# Designing an antibody Fv against a halocyanin domain

The target was a halocyanin domain-containing protein from Halobacteria.

Target sequence: MYKTITSGRGNDYGNENETFDGWLDDVNNYTGVVDKMDVEQPEVVVGAEGNRGSFAFEPAAIKVSRGTTVKWVWTGEGGYHNVVDEGSSFESDLVQEEGSTFTHTFDSSGVYKYACTPHEALGMKGVIVVE

Starting Fv, numbered sequentially along each chain: VH: QVQLQESGPGLVKPSETLSLTCTVSGFSVSDPFWSWIRQPPGKGLEWIGYIFDEPGYTFHSPLKSRVTISVDTSKNQFSLKLSSVTAADTAVYYCAKGEQLRSESGTRNYPIVYWGQGTLVTVSS VL: DIQMTQSPSSLSASVGDRVTITCRASENIYNGLAWYQQKQGKAPKLLLYAASSLYDGVPSRFSGSGSGTDYTLTISSLQPEDFATYFCQHARRYPLTFGQGTKLEIK

A model of the two together, with the target as the first chain:
């Protein structure tokens, strides 16, 4: 494969400046959108180190293809966490147990902003970009 | 037999710190979703903030810079401090406990299930 | 912040009447709504959660409905003990805001 798609935007491939209307401004582990378009089941860590404790989704932002199933996996750190879409298209239970998982399949393109309900104010937030 | 009981001074001078303690029985204060809620006389309810299973964290209050919520696990208590008070801070103060509840359709909700009886705090010279 | 608007602010009804109270959110709250009853001088008590789920021990004459931004609490046959102020609250995201309340008077 010889094609690398490069947009004219300086942060598409590093995405440190993509703000999602400020959604990730207080997320201290956000370093850009991580491209997962070629990954069959990308994983996001729940309770990763960040935001002054184990209060992060890692990666904070990923880009996936339509039809991708994303898997969230709990570390067991930072107490109880959940995964809740701003638009209510996906919601996990509030759990703390290491190795717990939650999955969602993204069939529609768009930007999905989500958070951990009890830890949102600490910056425990994420984004799924579906193209 | 769950009980939440607020205690503290009923009168606080302007510019001073309002300090209240919630004494809990039937749950450990190590459990999640402890809140302070207030109600100015004759008015509606205002959620102040909560502490989640980590002592010392407070979140999501317009009063954030003036609010400290803390836990004393040895006494099974959690507390509110509200600094620099004015007459606008006169209210009945409730401590409260939420629960994770799930509807039959799977919708999650975090309603306030247990409320203290409330204590009036008046801010006056 | 999500604003919650209740109506009416007060109402009077007779024992046995069907009563509805409405709550409107400033944006979609996806059924993340609770209803509380507060009798004068007392703390609120939970009636319904997740818009329509009846909390344990609450009489079946209370019901909730709605979706999106518009929700209702219904008392199907008003009883004398239902005199109270009723509040809705969203639990969609912080800060958790309440409606201003609806005072129900029974004649």
């Amino acid at each position: 494969m010889y094609k690398t798609i490069t947009s004219g935007r300086g942060n598409d491939y590093g995405n440190e400046n993509e703000t999602f209307d400020g959604w990730l401004d207080d997320v201290n582990n956000y370093t850009g959108v991580v491209d997962k378009m070629d990954v069959e089941q990308p994983e996001v860590v729940v309770g990763a180190e960040g935001n002054r404790g184990s209060f992060a989704f890692e990666p904070a932002a990923i880009k996936v293809s339509r039809g991708t199933t994303v898997k969230w996996v709990w570390t067991g750190e930072g107490g109880y966490h959940n995964v809740v879409d701003e638009g209510s298209s996906f919601e996990s239970d509030l759990v703390q147990e290491e190795g717990s998982t939650f999955t969602h399949t993204f069939d529609s393109s768009g930007v999905y902003k989500y958070a951990c309900t009890p830890h949102e104010a600490l910056g425990m937030k994420g984004v799924i970009v579906v193209e | 037999q769950v009980q939440l009981q607020e205690s503290g001074p009923g009168l606080v001078k302007p510019s001073e710190t309002l300090s209240l303690t919630c004494t809990v029985s039937g749950f450990s204060v190590s459990d999640p979703f402890w809140s302070w809620i207030r109600q100015p006389p004759g008015k509606g309810l205002e959620w102040i903030g909560y502490i989640f299973d980590e002592p010392g964290y407070t979140f999501h209050s317009p009063l954030k810079s003036r609010v400290t919520i803390s836990v004393d696990t040895s006494k099974n208590q959690f507390s509110l401090k509200l600094s620099s008070v004015t007459a606008a801070d006169t209210a009945v103060y409730y401590c409260a406990k939420g629960e994770q509840l799930r509807s039959e359709s799977g919708t999650r909700n975090y309603p306030i299930v247990y409320w203290g009886q409330g204590t009036l705090v008046t801010v006056s010279s | 912040d999500i604003q919650m608007t209740q109506s009416p602010s007060s109402l009077s009804a007779s024992v046995g009447d069907r009563v509805t109270i409405t709550c409107r959110a400033s944006e979609n709250i996806y059924n993340g709504l609770a209803w509380y009853q507060q009798k004068q001088g007392k703390a609120p008590k939970l009636l319904l959660y997740a818009a329509s789920s009846l909390y344990d021990g609450v009489p079946s004459r209370f019901s909730g409905s709605g979706s999106g931004t518009d929700y209702t609490l219904t008392i199907s046959s008003l009883q004398p003990e239902d005199f109270a102020t009723y509040f809705c609250q969203h639990a969609r995201r912080y800060p958790l805001t309440f409606g201003q309340g609806t005072k129900l008077e029974i004649k």

Every structure and effect described here was computed by structure prediction, and none was measured.

## CDR-H2 and the two CDR3 loops

The first step, heavy-chain Y57I with light-chain Y94F, was predicted to be advantageous, and the result became the working design. The starting Fv could not be placed reliably on the target, so there were no earlier contacts to compare. Now light-chain F94 rested against target T117, and heavy-chain I57 grazed target L122. Both mutations removed a hydroxyl, which may have suited this fairly nonpolar patch.

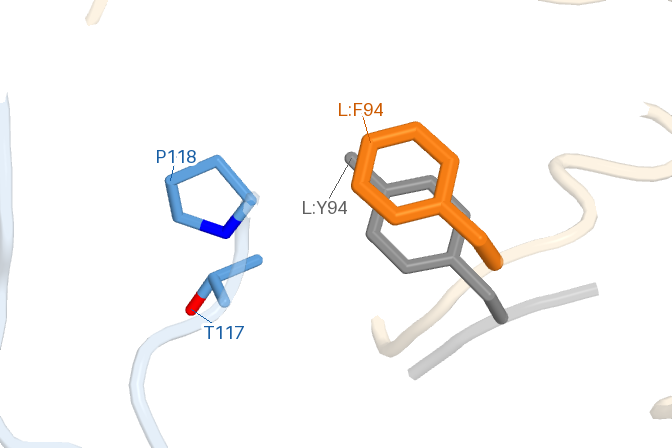
Light-chain Y94F beside target T117 and P118, with the old side chain gray, the new one orange and target residues blue. Dashes in these pictures mark polar contacts in a single prediction; the text goes by what most predictions agree on, which may be fewer bonds.

Heavy-chain P55I/R108Y came next and was expected to enhance affinity greatly, so both mutations were kept. Isoleucine lay against target F55, as proline had. At position 108, arginine had contacted target E91 and formed a salt bridge with D93; tyrosine packed against both and hydrogen-bonded to both, reaching E91 through its backbone. Light-chain R92 also gained contact with target S88, although heavy-chain P32 and Q100 lost contacts. Either the ring's packing or a loop freed of proline could have supplied the gain.

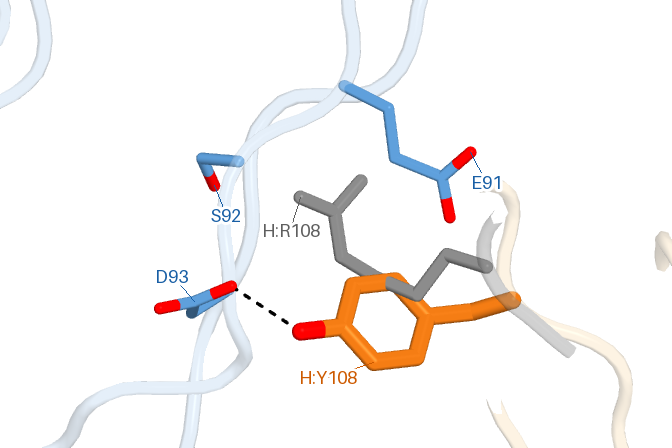
Heavy-chain R108Y with target E91, S92 and D93.

With heavy-chain F52I/D53N, the Fv ranked lower, and the working design stood. Phenylalanine had spanned target Y80, L94 and P118, whereas isoleucine reached P118 and H119. Asparagine preserved aspartate's hydrogen bond to the target Y80 backbone, making the missing ring the likelier cause.

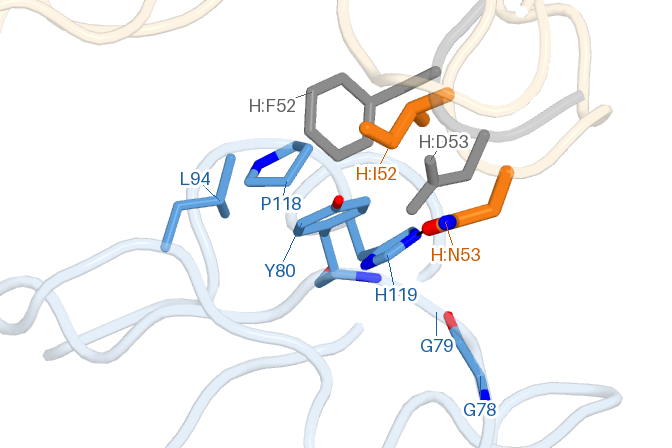
Heavy-chain F52I/D53N among target G79, Y80, L94, P118 and H119.

Heavy-chain E99Q/Y108R was predicted to be very damaging and was dropped. Neither residue at position 99 touched the target steadily. Arginine regained its salt bridge to target D93 and lay along E91, S92 and D93, so its contacts did not readily explain the loss. Pairing opposite charges was no guarantee of a better design.

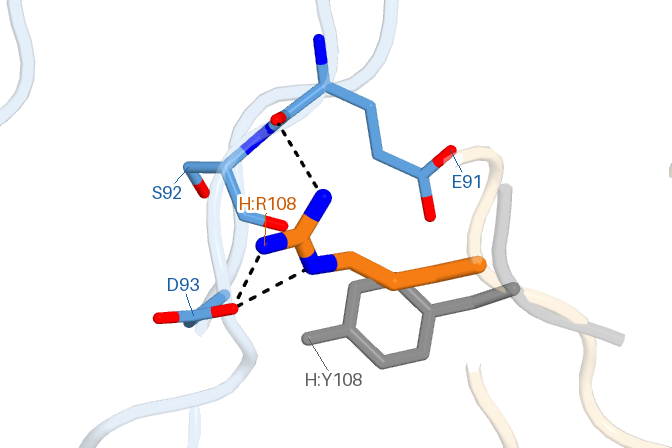
Heavy-chain Y108R next to target E91, S92 and D93.

The following step, heavy-chain I55F/Y110H, ranked far lower. Position 55 still met target F55, but histidine kept neither tyrosine's hydrogen bond to target N82 nor its packing against T117. The Fv shifted, and heavy-chain Y50 and light-chain F94 lost contacts with target P118. The shorter histidine, the bulkier phenylalanine or both may have unseated it.

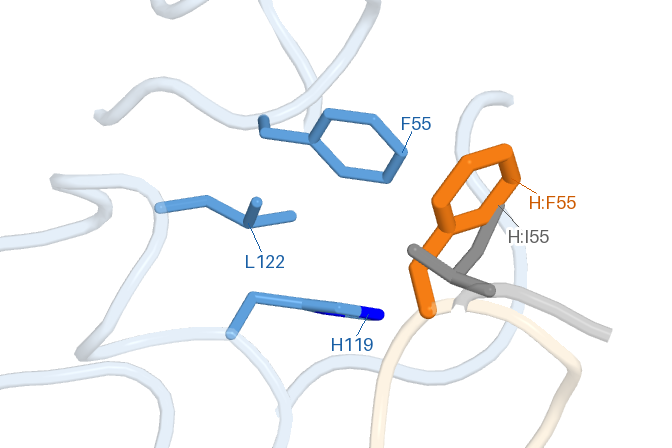
Heavy-chain I55F near target F55, H119 and L122.

Heavy-chain E54G/G98V was expected to enhance affinity and joined the working design. Neither position made lasting contact with the target before or after, but heavy-chain F33 now packed against target P118. The benefit was probably indirect, perhaps through loop shape, since glycine permits backbone angles that valine restricts.

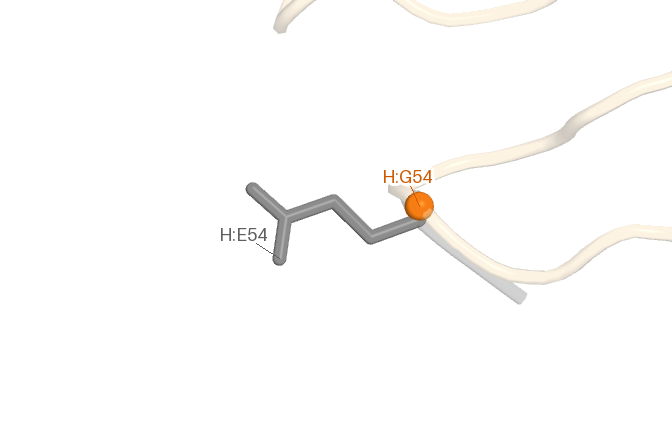
Heavy-chain E54G, with no target residue close enough to draw.

## Around target E91 and D93

Heavy-chain R102T/Y108N ranked lower than this new working design. Threonine gave up arginine's salt bridge to target D93. Asparagine retained the backbone hydrogen bond to target E91 and added a bond to the S92 backbone, but lost tyrosine's packing and its bond to D93. A looser hold on that aspartate plausibly accounted for the decline.

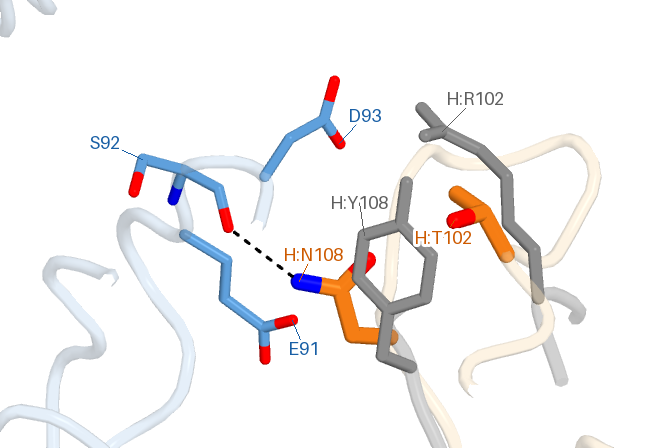
Heavy-chain R102T/Y108N with target E91, S92 and D93.

Pairing heavy-chain Y108N with light-chain R92Y was expected to reduce affinity sharply. Asparagine again contacted target E91 but not D93. Light-chain R92 had engaged target S88 and formed a salt bridge with E91, while its replacement only hydrogen-bonded to the target E86 backbone. Both chains thus surrendered contacts with acidic side chains, and neither mutation was retained.

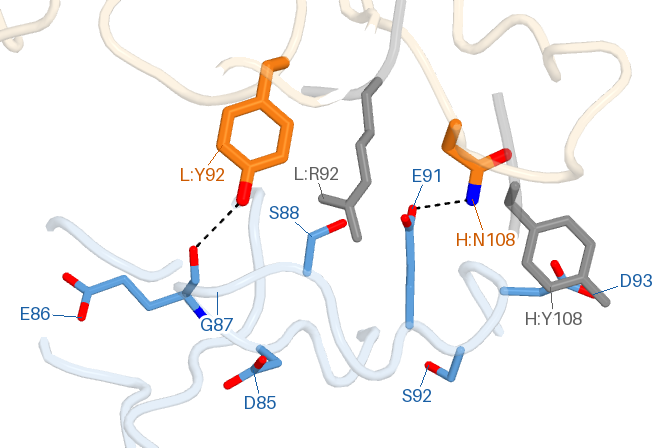
Light-chain R92Y and heavy-chain Y108N along target D85 to S88 and E91 to D93.

Heavy-chain I57W/Y108R ranked far below the working design. Isoleucine had rested on target L122, and tyrosine on E91 and D93, but the variant had no reliable placement. Tryptophan may have been too bulky, although no contacts were available to test that idea.

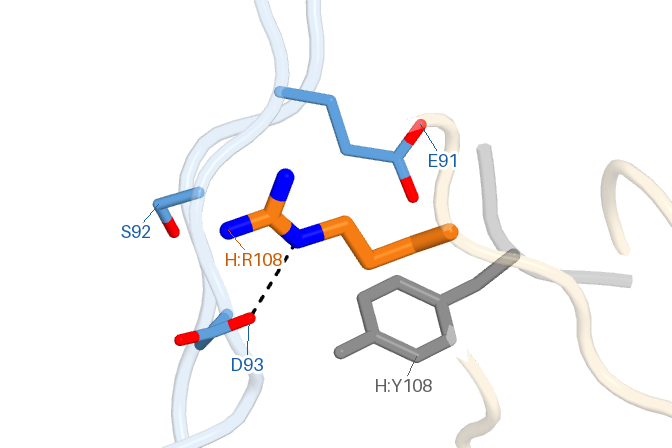
Heavy-chain Y108R shown with target E91, S92 and D93.

## The surface from target P118 to L122

Heavy-chain F33V/F52R was predicted to be severely damaging. Both phenylalanines had pressed against target P118, with heavy-chain F52 also covering target Y80, L94 and H119. Without them, no dependable complex emerged. Shrinking one side chain and charging the other probably disrupted a hydrophobic cluster.

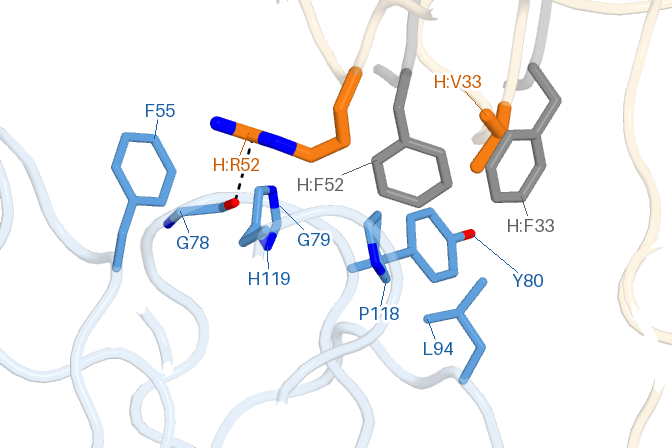
Heavy-chain F33V/F52R amid target F55, Y80, L94, P118 and H119.

Combining heavy-chain F59V with light-chain Y30N was expected to reduce affinity, leaving the working design unchanged. Valine lost phenylalanine's contact with target A121. Tyrosine had covered target G87 and S88, whereas asparagine reached only S88, albeit with a hydrogen bond. That bond apparently did not repay the loss of two rings.

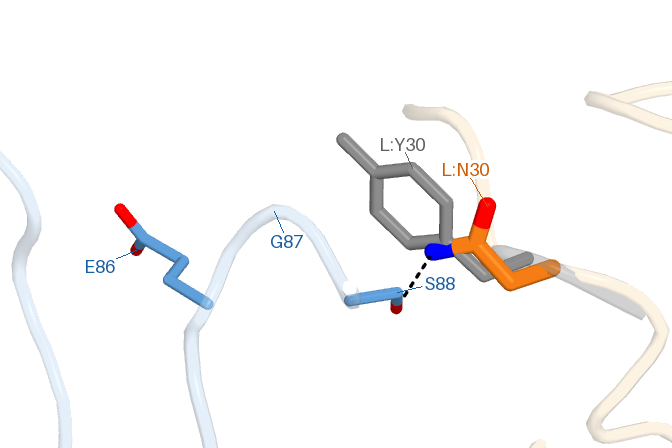
Light-chain Y30N beside target E86, G87 and S88.

## CDR-H2 positions 53 to 55 and the other loops

For heavy-chain I55V with light-chain R93Y, the ranking was much lower. Valine lost isoleucine's contact with target F55 and only brushed L122. Arginine had formed salt bridges with target E86 and E120; tyrosine instead leaned on E86 and hydrogen-bonded to the D85 and E86 backbones. The Fv moved, suggesting that one or both original residues had helped to position it.

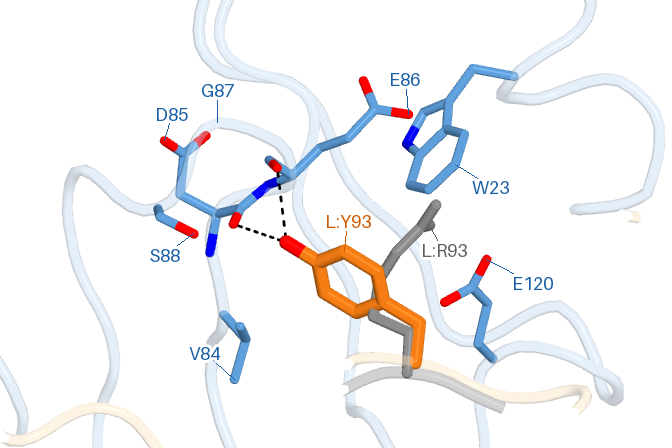
Light-chain R93Y with target W23, V84 to S88 and E120.

Heavy-chain G54E/Y108R, which restored two starting residues, was predicted to be highly damaging. Glycine had made no steady contact, while tyrosine had held target E91 and D93. The variant could not be positioned with confidence, so contacts could not show which reversal mattered.

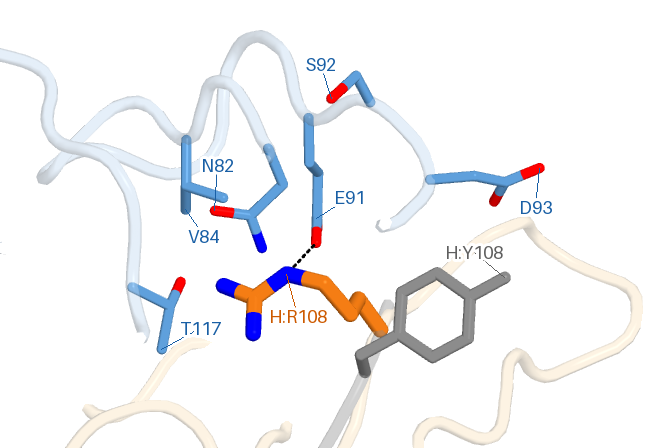
Heavy-chain Y108R with target N82, V84, E91 to D93 and T117.

Heavy-chain F33A/D53L was expected to reduce affinity substantially and was set aside. Leucine packed against target G79 and Y80, which aspartate had merely skimmed. However, alanine lost the ring's contact with target P118, and heavy-chain F52 slipped off target H119. These losses seemed to outweigh the added packing.

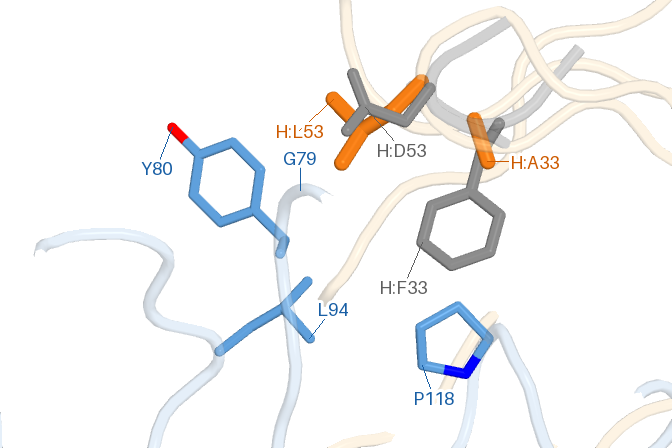
Heavy-chain F33A/D53L near target G79, Y80, L94 and P118.

## The whole interface

The best design carried heavy-chain E54G/P55I/Y57I/G98V/R108Y and light-chain Y94F. It ranked far higher than the start, and its interface was predicted with confidence.

Final Fv: VH: QVQLQESGPGLVKPSETLSLTCTVSGFSVSDPFWSWIRQPPGKGLEWIGYIFDGIGITFHSPLKSRVTISVDTSKNQFSLKLSSVTAADTAVYYCAKVEQLRSESGTYNYPIVYWGQGTLVTVSS VL: DIQMTQSPSSLSASVGDRVTITCRASENIYNGLAWYQQKQGKAPKLLLYAASSLYDGVPSRFSGSGSGTDYTLTISSLQPEDFATYFCQHARRFPLTFGQGTKLEIK

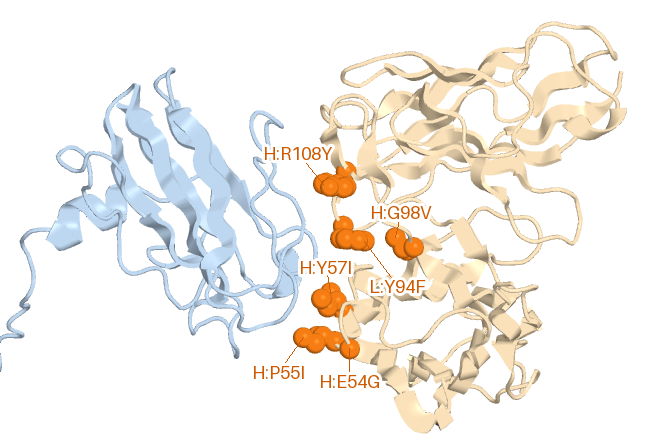
The final complex, with the target pale blue, the binder pale orange and side chains that differ from the start as orange spheres.

Because mutations always came in pairs, preferences at single positions remained inferences. Around target P118, the predictions favored aromatic rings at heavy-chain 33, 52, 59 and 110 and light-chain 94, with heavy-chain Y50 bonding to the target backbone. Isoleucines at heavy-chain 55 and 57 suited target F55 and L122, while heavy-chain G54 and V98 were favored together without steady contacts of their own.

On the acidic surface, the predictions favored arginine at heavy-chain 102 for target D93, at light-chain 92 for target E91, and at light-chain 93 for target E86 and E120. Tyrosine was preferred at light-chain 30, over target G87 and S88, and at heavy-chain 108, over target E91 and D93. They argued against shrinking the contacting rings, neutralizing those arginines, resizing the isoleucines, or placing arginine or asparagine at heavy-chain 108.